Antibody swaps at an interface with DDX59

The target was the human probable ATP-dependent RNA helicase DDX59.

Target sequence: NVRQIILWVEDPAKKKKLFEILNDKKLFKPPVLVFVDCKLGADLLSEAVQKITGLKSISIHSEKSQIERKNILKGLLEGDYEVVVSTGVLGRGLDLISVRLVVNFDMPSSMDEYVHQIGRVGRLGQNGTAITFINNNSKRLFWDIAKRVKPTGSILPPQLLNSP

Starting antibody Fv, numbered sequentially along each chain: VH: QVQLQESGPGLVKPSQTLSLTCTVSGYTFTDYWIHWVRQAPGQGLEWMGIINPSGGYTSYAQKFKDRLTISKDTSKNQVVLTMTNMDPVDTATYYCARLDFDFSGYYFDYWGHGTLVTVSS VL: DIVMTQTPLSLPVTPGEPASISCRASQDVSRYLAWYQQKPGQAPRLLIYDASNRATGIPPRFSGSGYGTDFTLTINNIESEDAAYYFCQQRSDYPLTFGEGTKVEIK

The two are predicted to dock like this:
Amino acid sequence: NVRQIILWVEDPAKKKKLFEILNDKKLFKPPVLVFVDCKLGADLLSEAVQKITGLKSISIHSEKSQIERKNILKGLLEGDYEVVVSTGVLGRGLDLISVRLVVNFDMPSSMDEYVHQIGRVGRLGQNGTAITFINNNSKRLFWDIAKRVKPTGSILPPQLLNSP
Amino acid sequence: QVQLQESGPGLVKPSQTLSLTCTVSGYTFTDYWIHWVRQAPGQGLEWMGIINPSGGYTSYAQKFKDRLTISKDTSKNQVVLTMTNMDPVDTATYYCARLDFDFSGYYFDYWGHGTLVTVSS
Amino acid sequence: DIVMTQTPLSLPVTPGEPASISCRASQDVSRYLAWYQQKPGQAPRLLIYDASNRATGIPPRFSGSGYGTDFTLTINNIESEDAAYYFCQQRSDYPLTFGEGTKVEIK
């Protein structure tokens, strides 16, 4: 019930690829959850999404206060945000959100985290998609990624498959 | 063209409140985040906090959270650092810097010249 | 807070020769590492951002490498104007901490 797509994307091309995904009417089902690997990066990417695409976007991560996080979650539940950019493991609030599209803008540092992040997709028998951007910065996880994704029938990037 | 300039008192007495202003020009004030960094004489650089002038969002280093406020005045193209209860250990040159970005990443390319603040009786 | 440790703290150099400075983070900072040059009485000058990207106007003799916890700034063909302090800074997690600095001096 979760389609796992792995795309080879070099760091300078990641923002452009994200914007292409957000403009793809077949993939974009708000709200969309985007995971990044740094807190400042989450803050800046959410601002860039809003400026470039016009979509309502916000960041959430552990350096935001409890009051800020509560207000963001309330706004998300009320439909105030179409894109949420988050760092990895957050508080329990984000666990309550179910989405149709997750984008791992940055590959998580462990397969346990990867599984957690894609688990936000596809509730109550509905289909969902998780798209993950990968490059050589995550090569220590290539074997684990291939082992998990290959049986699903998804085509893996040749750069991942040909890595020593 | 792009310029950032810190201004404020050069001398502050212990327990007083410091107010420094970062005035910017040569670009659209709300397009870029501003951070504050200080440097004690002969010492390294210490990050203090950052502000998004578009919405006013701030984040502060934990050691300063109880006494530091960073605010903005969009009509004057200014970011203001306010720090209460100054102590001689806060003697430093204070810098503001602009956070730049492109598709490749984020970086701090434009800095003010710094302003020395001495905290002494 | 993420601690950034630079080595060496002092680096005497000879013009025309290469030099390198190491920066080690106390935890994984991915690619989010910048290098700055600072001359006495001046603000820091950005050299390298996100580990390996040279900032606008920076000569190609400056290069950066690394990922995760270990990063290197390399200066090829040292010139006399390269005498300065050099600092690394991470932007992975707040606060955006700096290394202690490395003083580069011409022999």

All structures and effects on binding were computed from a model's assessment of the interface, not measured.

1. The first variant paired heavy-chain Asn52His with light-chain Tyr94Val and was a far poorer predicted binder than the start. Asn52 had hydrogen-bonded to target Glu47, while Tyr94 had bonded to target Asp43 and rested against Lys39, Leu40 and Glu63. Losing these anchors may have been costly, but the variant could not be placed reliably, so its contacts remained uncertain.

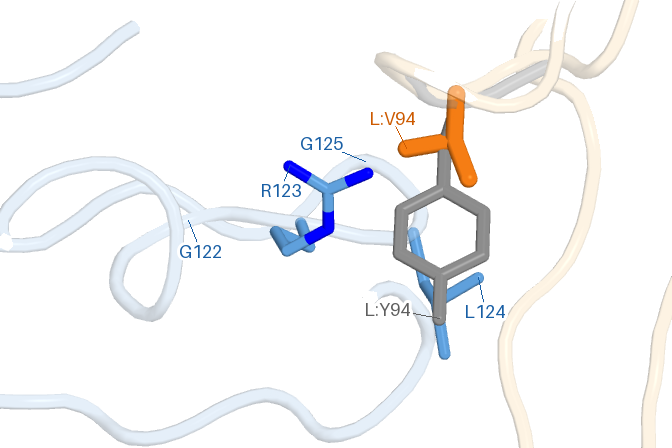
Light-chain Tyr94Val, old side chain gray and new orange, is shown with the old binder overlaid on the new pose and target Gly122, Arg123, Leu124 and Gly125 in blue. Only one of the repeated predictions is pictured each time, with dashes for its possible hydrogen bonds; the description keeps to bonds found in a majority of the models.

2. Heavy-chain Ser104Tyr and Tyr106Glu, with light-chain Asp28Ser, were expected to leave affinity about unchanged. Position 106 lost its packing against target Leu44, position 104 went from grazing target Pro12 to grazing Ile52, and position 28 made no lasting contact. New packing elsewhere, including heavy-chain Phe101 against target Ala48, may have compensated.

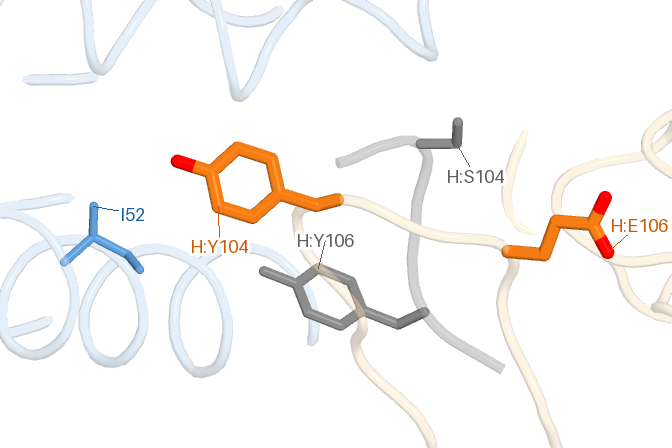
Heavy-chain Ser104Tyr and Tyr106Glu appear with target Ile52, the old binder overlaid on the new pose.

3. Heavy-chain Tyr106Trp alone made little difference to predicted binding. The larger ring kept target Leu44 and added Gly41, while heavy-chain Leu99 shifted from target Leu44 to Leu40. Extra bulk apparently rearranged the packing without improving it, and the starting design remained the current lead.

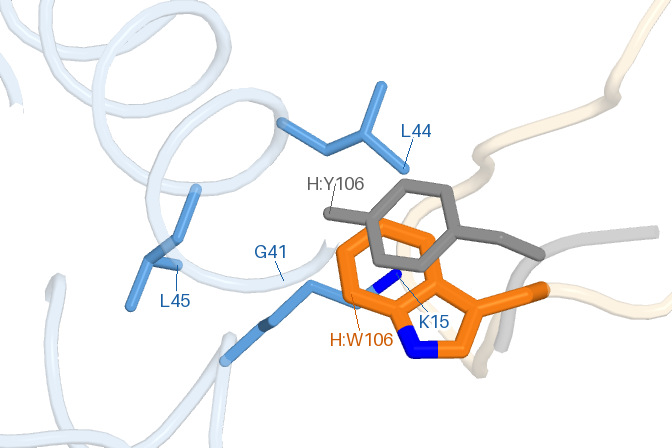
Heavy-chain Tyr106Trp is shown with target Lys15, Gly41, Leu44 and Leu45.

4. Heavy-chain Asp100His with light-chain Asp28Ser was predicted to boost binding, and this variant became the current lead. Neither position held a lasting target contact before or after. However, neighbouring heavy-chain Phe101 gained packing against target Lys15 and Leu44. Removing two negative charges may have acted indirectly, perhaps by resettling CDR-H3, though neither swap was tested alone.

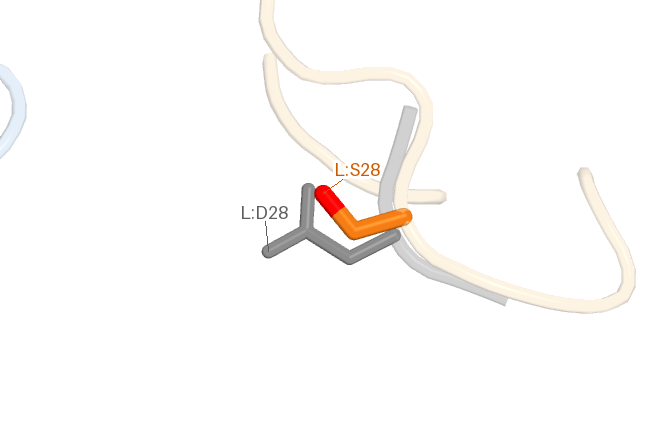
Light-chain Asp28Ser is shown, with no target residue near enough to draw.

5. Heavy-chain Tyr106Phe was expected to enhance affinity and was carried forward. Without its hydroxyl, this CDR-H3 ring kept target Gly41 and Leu44 and exchanged Leu40 for Cys38, while heavy-chain Phe101 reached target Leu45. The smaller, less polar ring plausibly fitted this largely nonpolar patch better than tyrosine did.

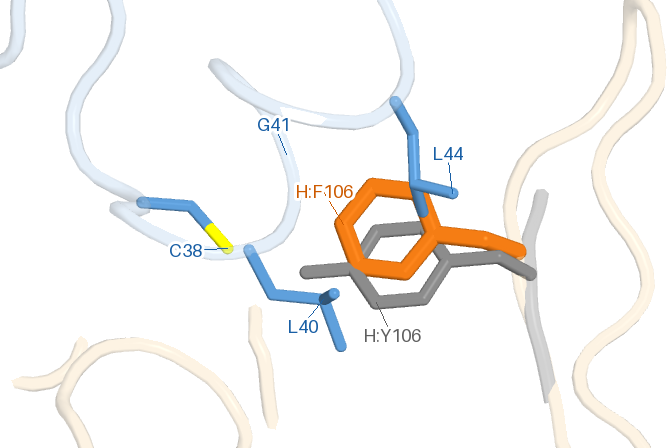
Heavy-chain Tyr106Phe appears with target Cys38, Leu40, Gly41 and Leu44.

6. Heavy-chain Tyr57His and Phe101Trp gave a comparable predicted binder, so the current lead stayed. Position 57 in CDR-H2 only skimmed the target with either ring. Trp101 retained target Lys15, Leu44 and Ala48 but traded Leu45 for Ile52, seemingly an even exchange of hydrophobic partners.

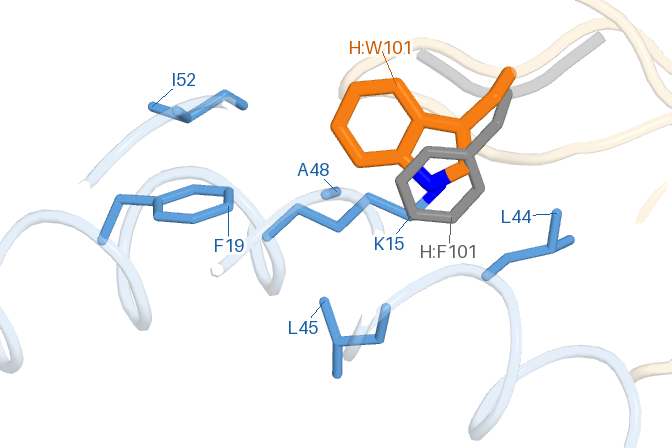
Heavy-chain Phe101Trp is shown with target Lys15, Phe19, Leu44, Leu45, Ala48 and Ile52.

7. With heavy-chain Phe106Tyr and light-chain Asp50Glu, the next variant was expected to be a weaker binder. Position 106 gave up target Cys38 and touched Lys15, whereas neither acid at position 50 engaged the target steadily. The restored hydroxyl was the likelier cause, since it undid variant 5.

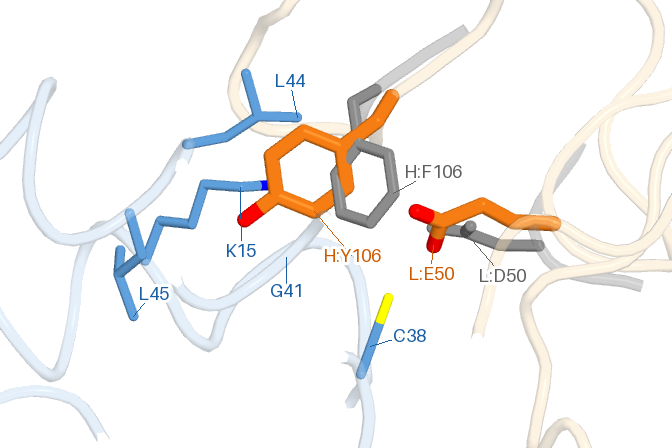
Heavy-chain Phe106Tyr and light-chain Asp50Glu appear with target Lys15, Cys38, Gly41, Leu44 and Leu45.

8. Three heavy-chain swaps, Phe101Trp, Gly105Asp and Phe106Tyr, were together predicted to diminish binding. Position 101 lost target Lys15, Leu44 and Leu45, keeping only Ala48, and position 106 lost Cys38 and Gly41. Asp105 merely brushed target Lys15, without a salt bridge. Replacing a flexible glycine may have distorted CDR-H3, although the returning tyrosine could also have contributed.

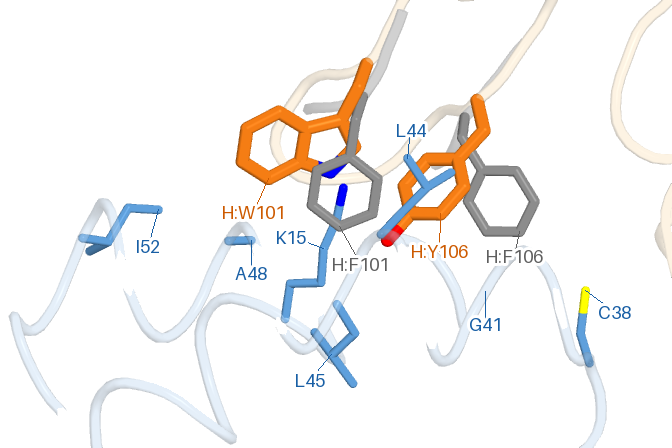
Heavy-chain Phe106Tyr and Phe101Trp are shown with target residues including Lys15, Cys38, Leu44 and Ala48.

9. Heavy-chain Tyr57His plus light-chain Ser30Arg was expected to reduce affinity. In CDR-L1, Arg30 added a salt bridge to target Asp37, where serine had only packed, and position 57 lost its faint contacts. Elsewhere, heavy-chain Trp33, Ser59 and Phe106 lost contact with target Leu40, Glu63 and Gly41, respectively. Those losses may have outweighed the new charge pair.

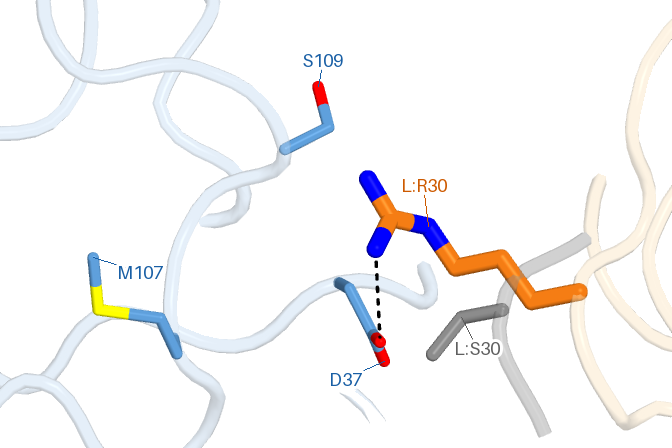
Light-chain Ser30Arg appears with target Asp37, Met107 and Ser109.

10. Heavy-chain Ser59Lys, Phe101Trp and Phe106Glu produced a better predicted binder, which replaced variant 5 as the current lead. In CDR-H2, Lys59 turned a hydrogen bond to target Glu63 into a salt bridge with packing. Glu106 gave up target Cys38 and Gly41 but kept Leu44 and formed a salt bridge with Lys15. Trp101 again traded target Leu45 for Ile52. Complementary charges around a hydrophobic centre offered a plausible explanation, though no single swap could be credited. Context seemed to matter, since Glu106 had found no stable partner in variant 2.

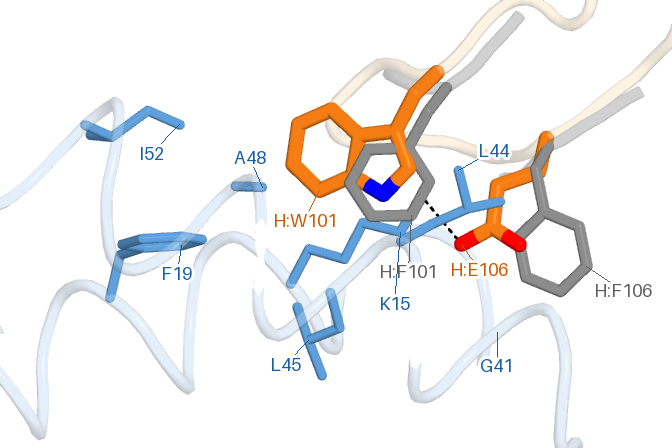
Heavy-chain Phe101Trp and Phe106Glu are shown with target residues including Lys15, Leu44, Ala48 and Ile52.

11. Heavy-chain Lys59Ser and Trp101Phe, joined by light-chain Ser30Arg, were predicted to diminish binding. Position 59 lost its salt bridge to target Glu63, and the smaller ring at 101 no longer reached target Ile52. Arg30 again paired with target Asp37, but its presence in the poorer variant 9 meant the two reversions could not take all the blame with certainty.

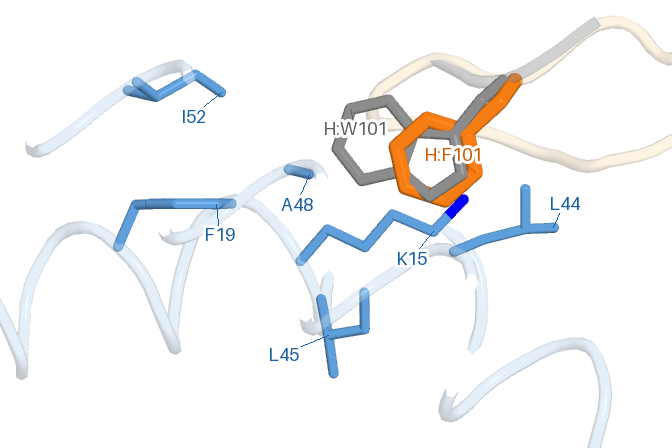
Heavy-chain Trp101Phe appears with target Lys15, Phe19, Leu44, Leu45, Ala48 and Ile52.

12. Heavy-chain Tyr57His and Ala61Asn with light-chain Ser30Lys left expected affinity much the same. Position 57 lost only a glancing contact with target Asp43, and framework position 61 stayed uninvolved. Where serine had hydrogen-bonded to target Asp37, Lys30 packed against it and bonded to its backbone, but the added charge formed no salt bridge.

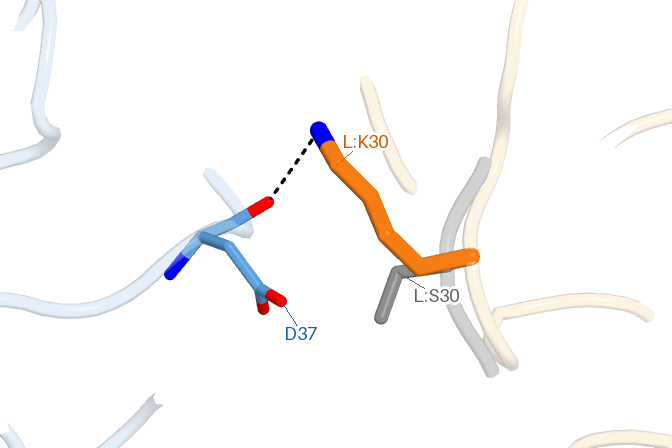
Light-chain Ser30Lys is shown with target Asp37.

13. Light-chain Ser30Tyr was predicted to bind about as well as the current lead. The ring packed against target Asp37 in place of serine's hydrogen bond, while light-chain Tyr32 lost its hold on that residue. One tyrosine apparently displaced the other for no net gain.

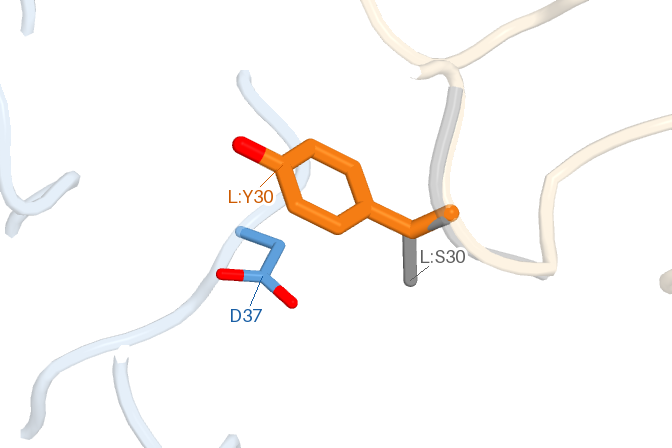
Light-chain Ser30Tyr appears with target Asp37.

14. Heavy-chain Ser104Phe had no clear effect on predicted binding. Both side chains only grazed target Pro12, suggesting that this edge of CDR-H3 offered a hydrophobic ring little to bury itself against.

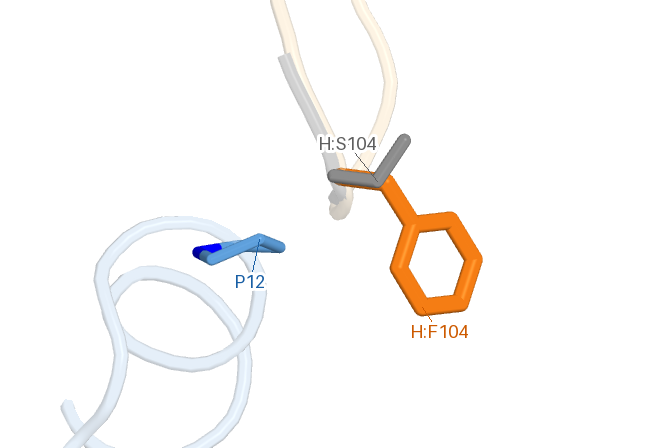
Heavy-chain Ser104Phe is shown with target Pro12.

Variant 10 was the best overall and was expected to be a far stronger binder than the start. It carried heavy-chain Ser59Lys, Asp100His, Phe101Trp and Tyr106Glu, together with light-chain Asp28Ser.

Final sequence: VH: QVQLQESGPGLVKPSQTLSLTCTVSGYTFTDYWIHWVRQAPGQGLEWMGIINPSGGYTKYAQKFKDRLTISKDTSKNQVVLTMTNMDPVDTATYYCARLHWDFSGEYFDYWGHGTLVTVSS VL: DIVMTQTPLSLPVTPGEPASISCRASQSVSRYLAWYQQKPGQAPRLLIYDASNRATGIPPRFSGSGYGTDFTLTINNIESEDAAYYFCQQRSDYPLTFGEGTKVEIK

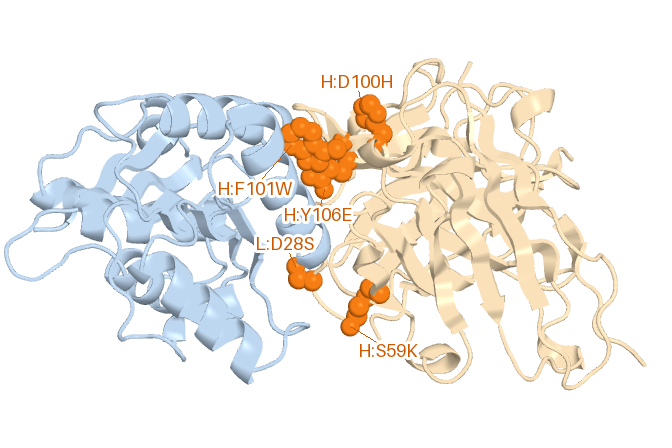
The whole final complex is shown with the target pale blue, the binder pale orange and side chains differing from the start as orange spheres.

Against this target, the predictions favored hydrophobic packing on the helical surface: heavy-chain Trp33 and Leu99 over target Leu40 and Leu44, an aromatic at heavy-chain 101 over Leu44 and Ala48, and heavy-chain Phe103 against Phe19. Around that centre they favored matched charges, with heavy-chain Lys59 facing target Glu63, light-chain Arg31 facing Asp11 and Asp106, and light-chain Asp93 facing Lys39. At heavy-chain 106, they preferred phenylalanine to tyrosine, and glutamate suited the combination in which it reached target Lys15. Heavy-chain His100 and light-chain Ser28 were favored as a pair, apparently indirectly.

The best predicted binder also kept hydrogen bonds from heavy-chain Asn52 to target Glu47, light-chain Tyr94 to Asp43, and light-chain Ser30 and Tyr32 to Asp37. The predictions argued most strongly against replacing Asn52 and Tyr94 together. They also disfavored the combinations containing light-chain Arg30 or heavy-chain Asp105, and gave no reward for extra bulk at heavy-chain 104 or light-chain 30.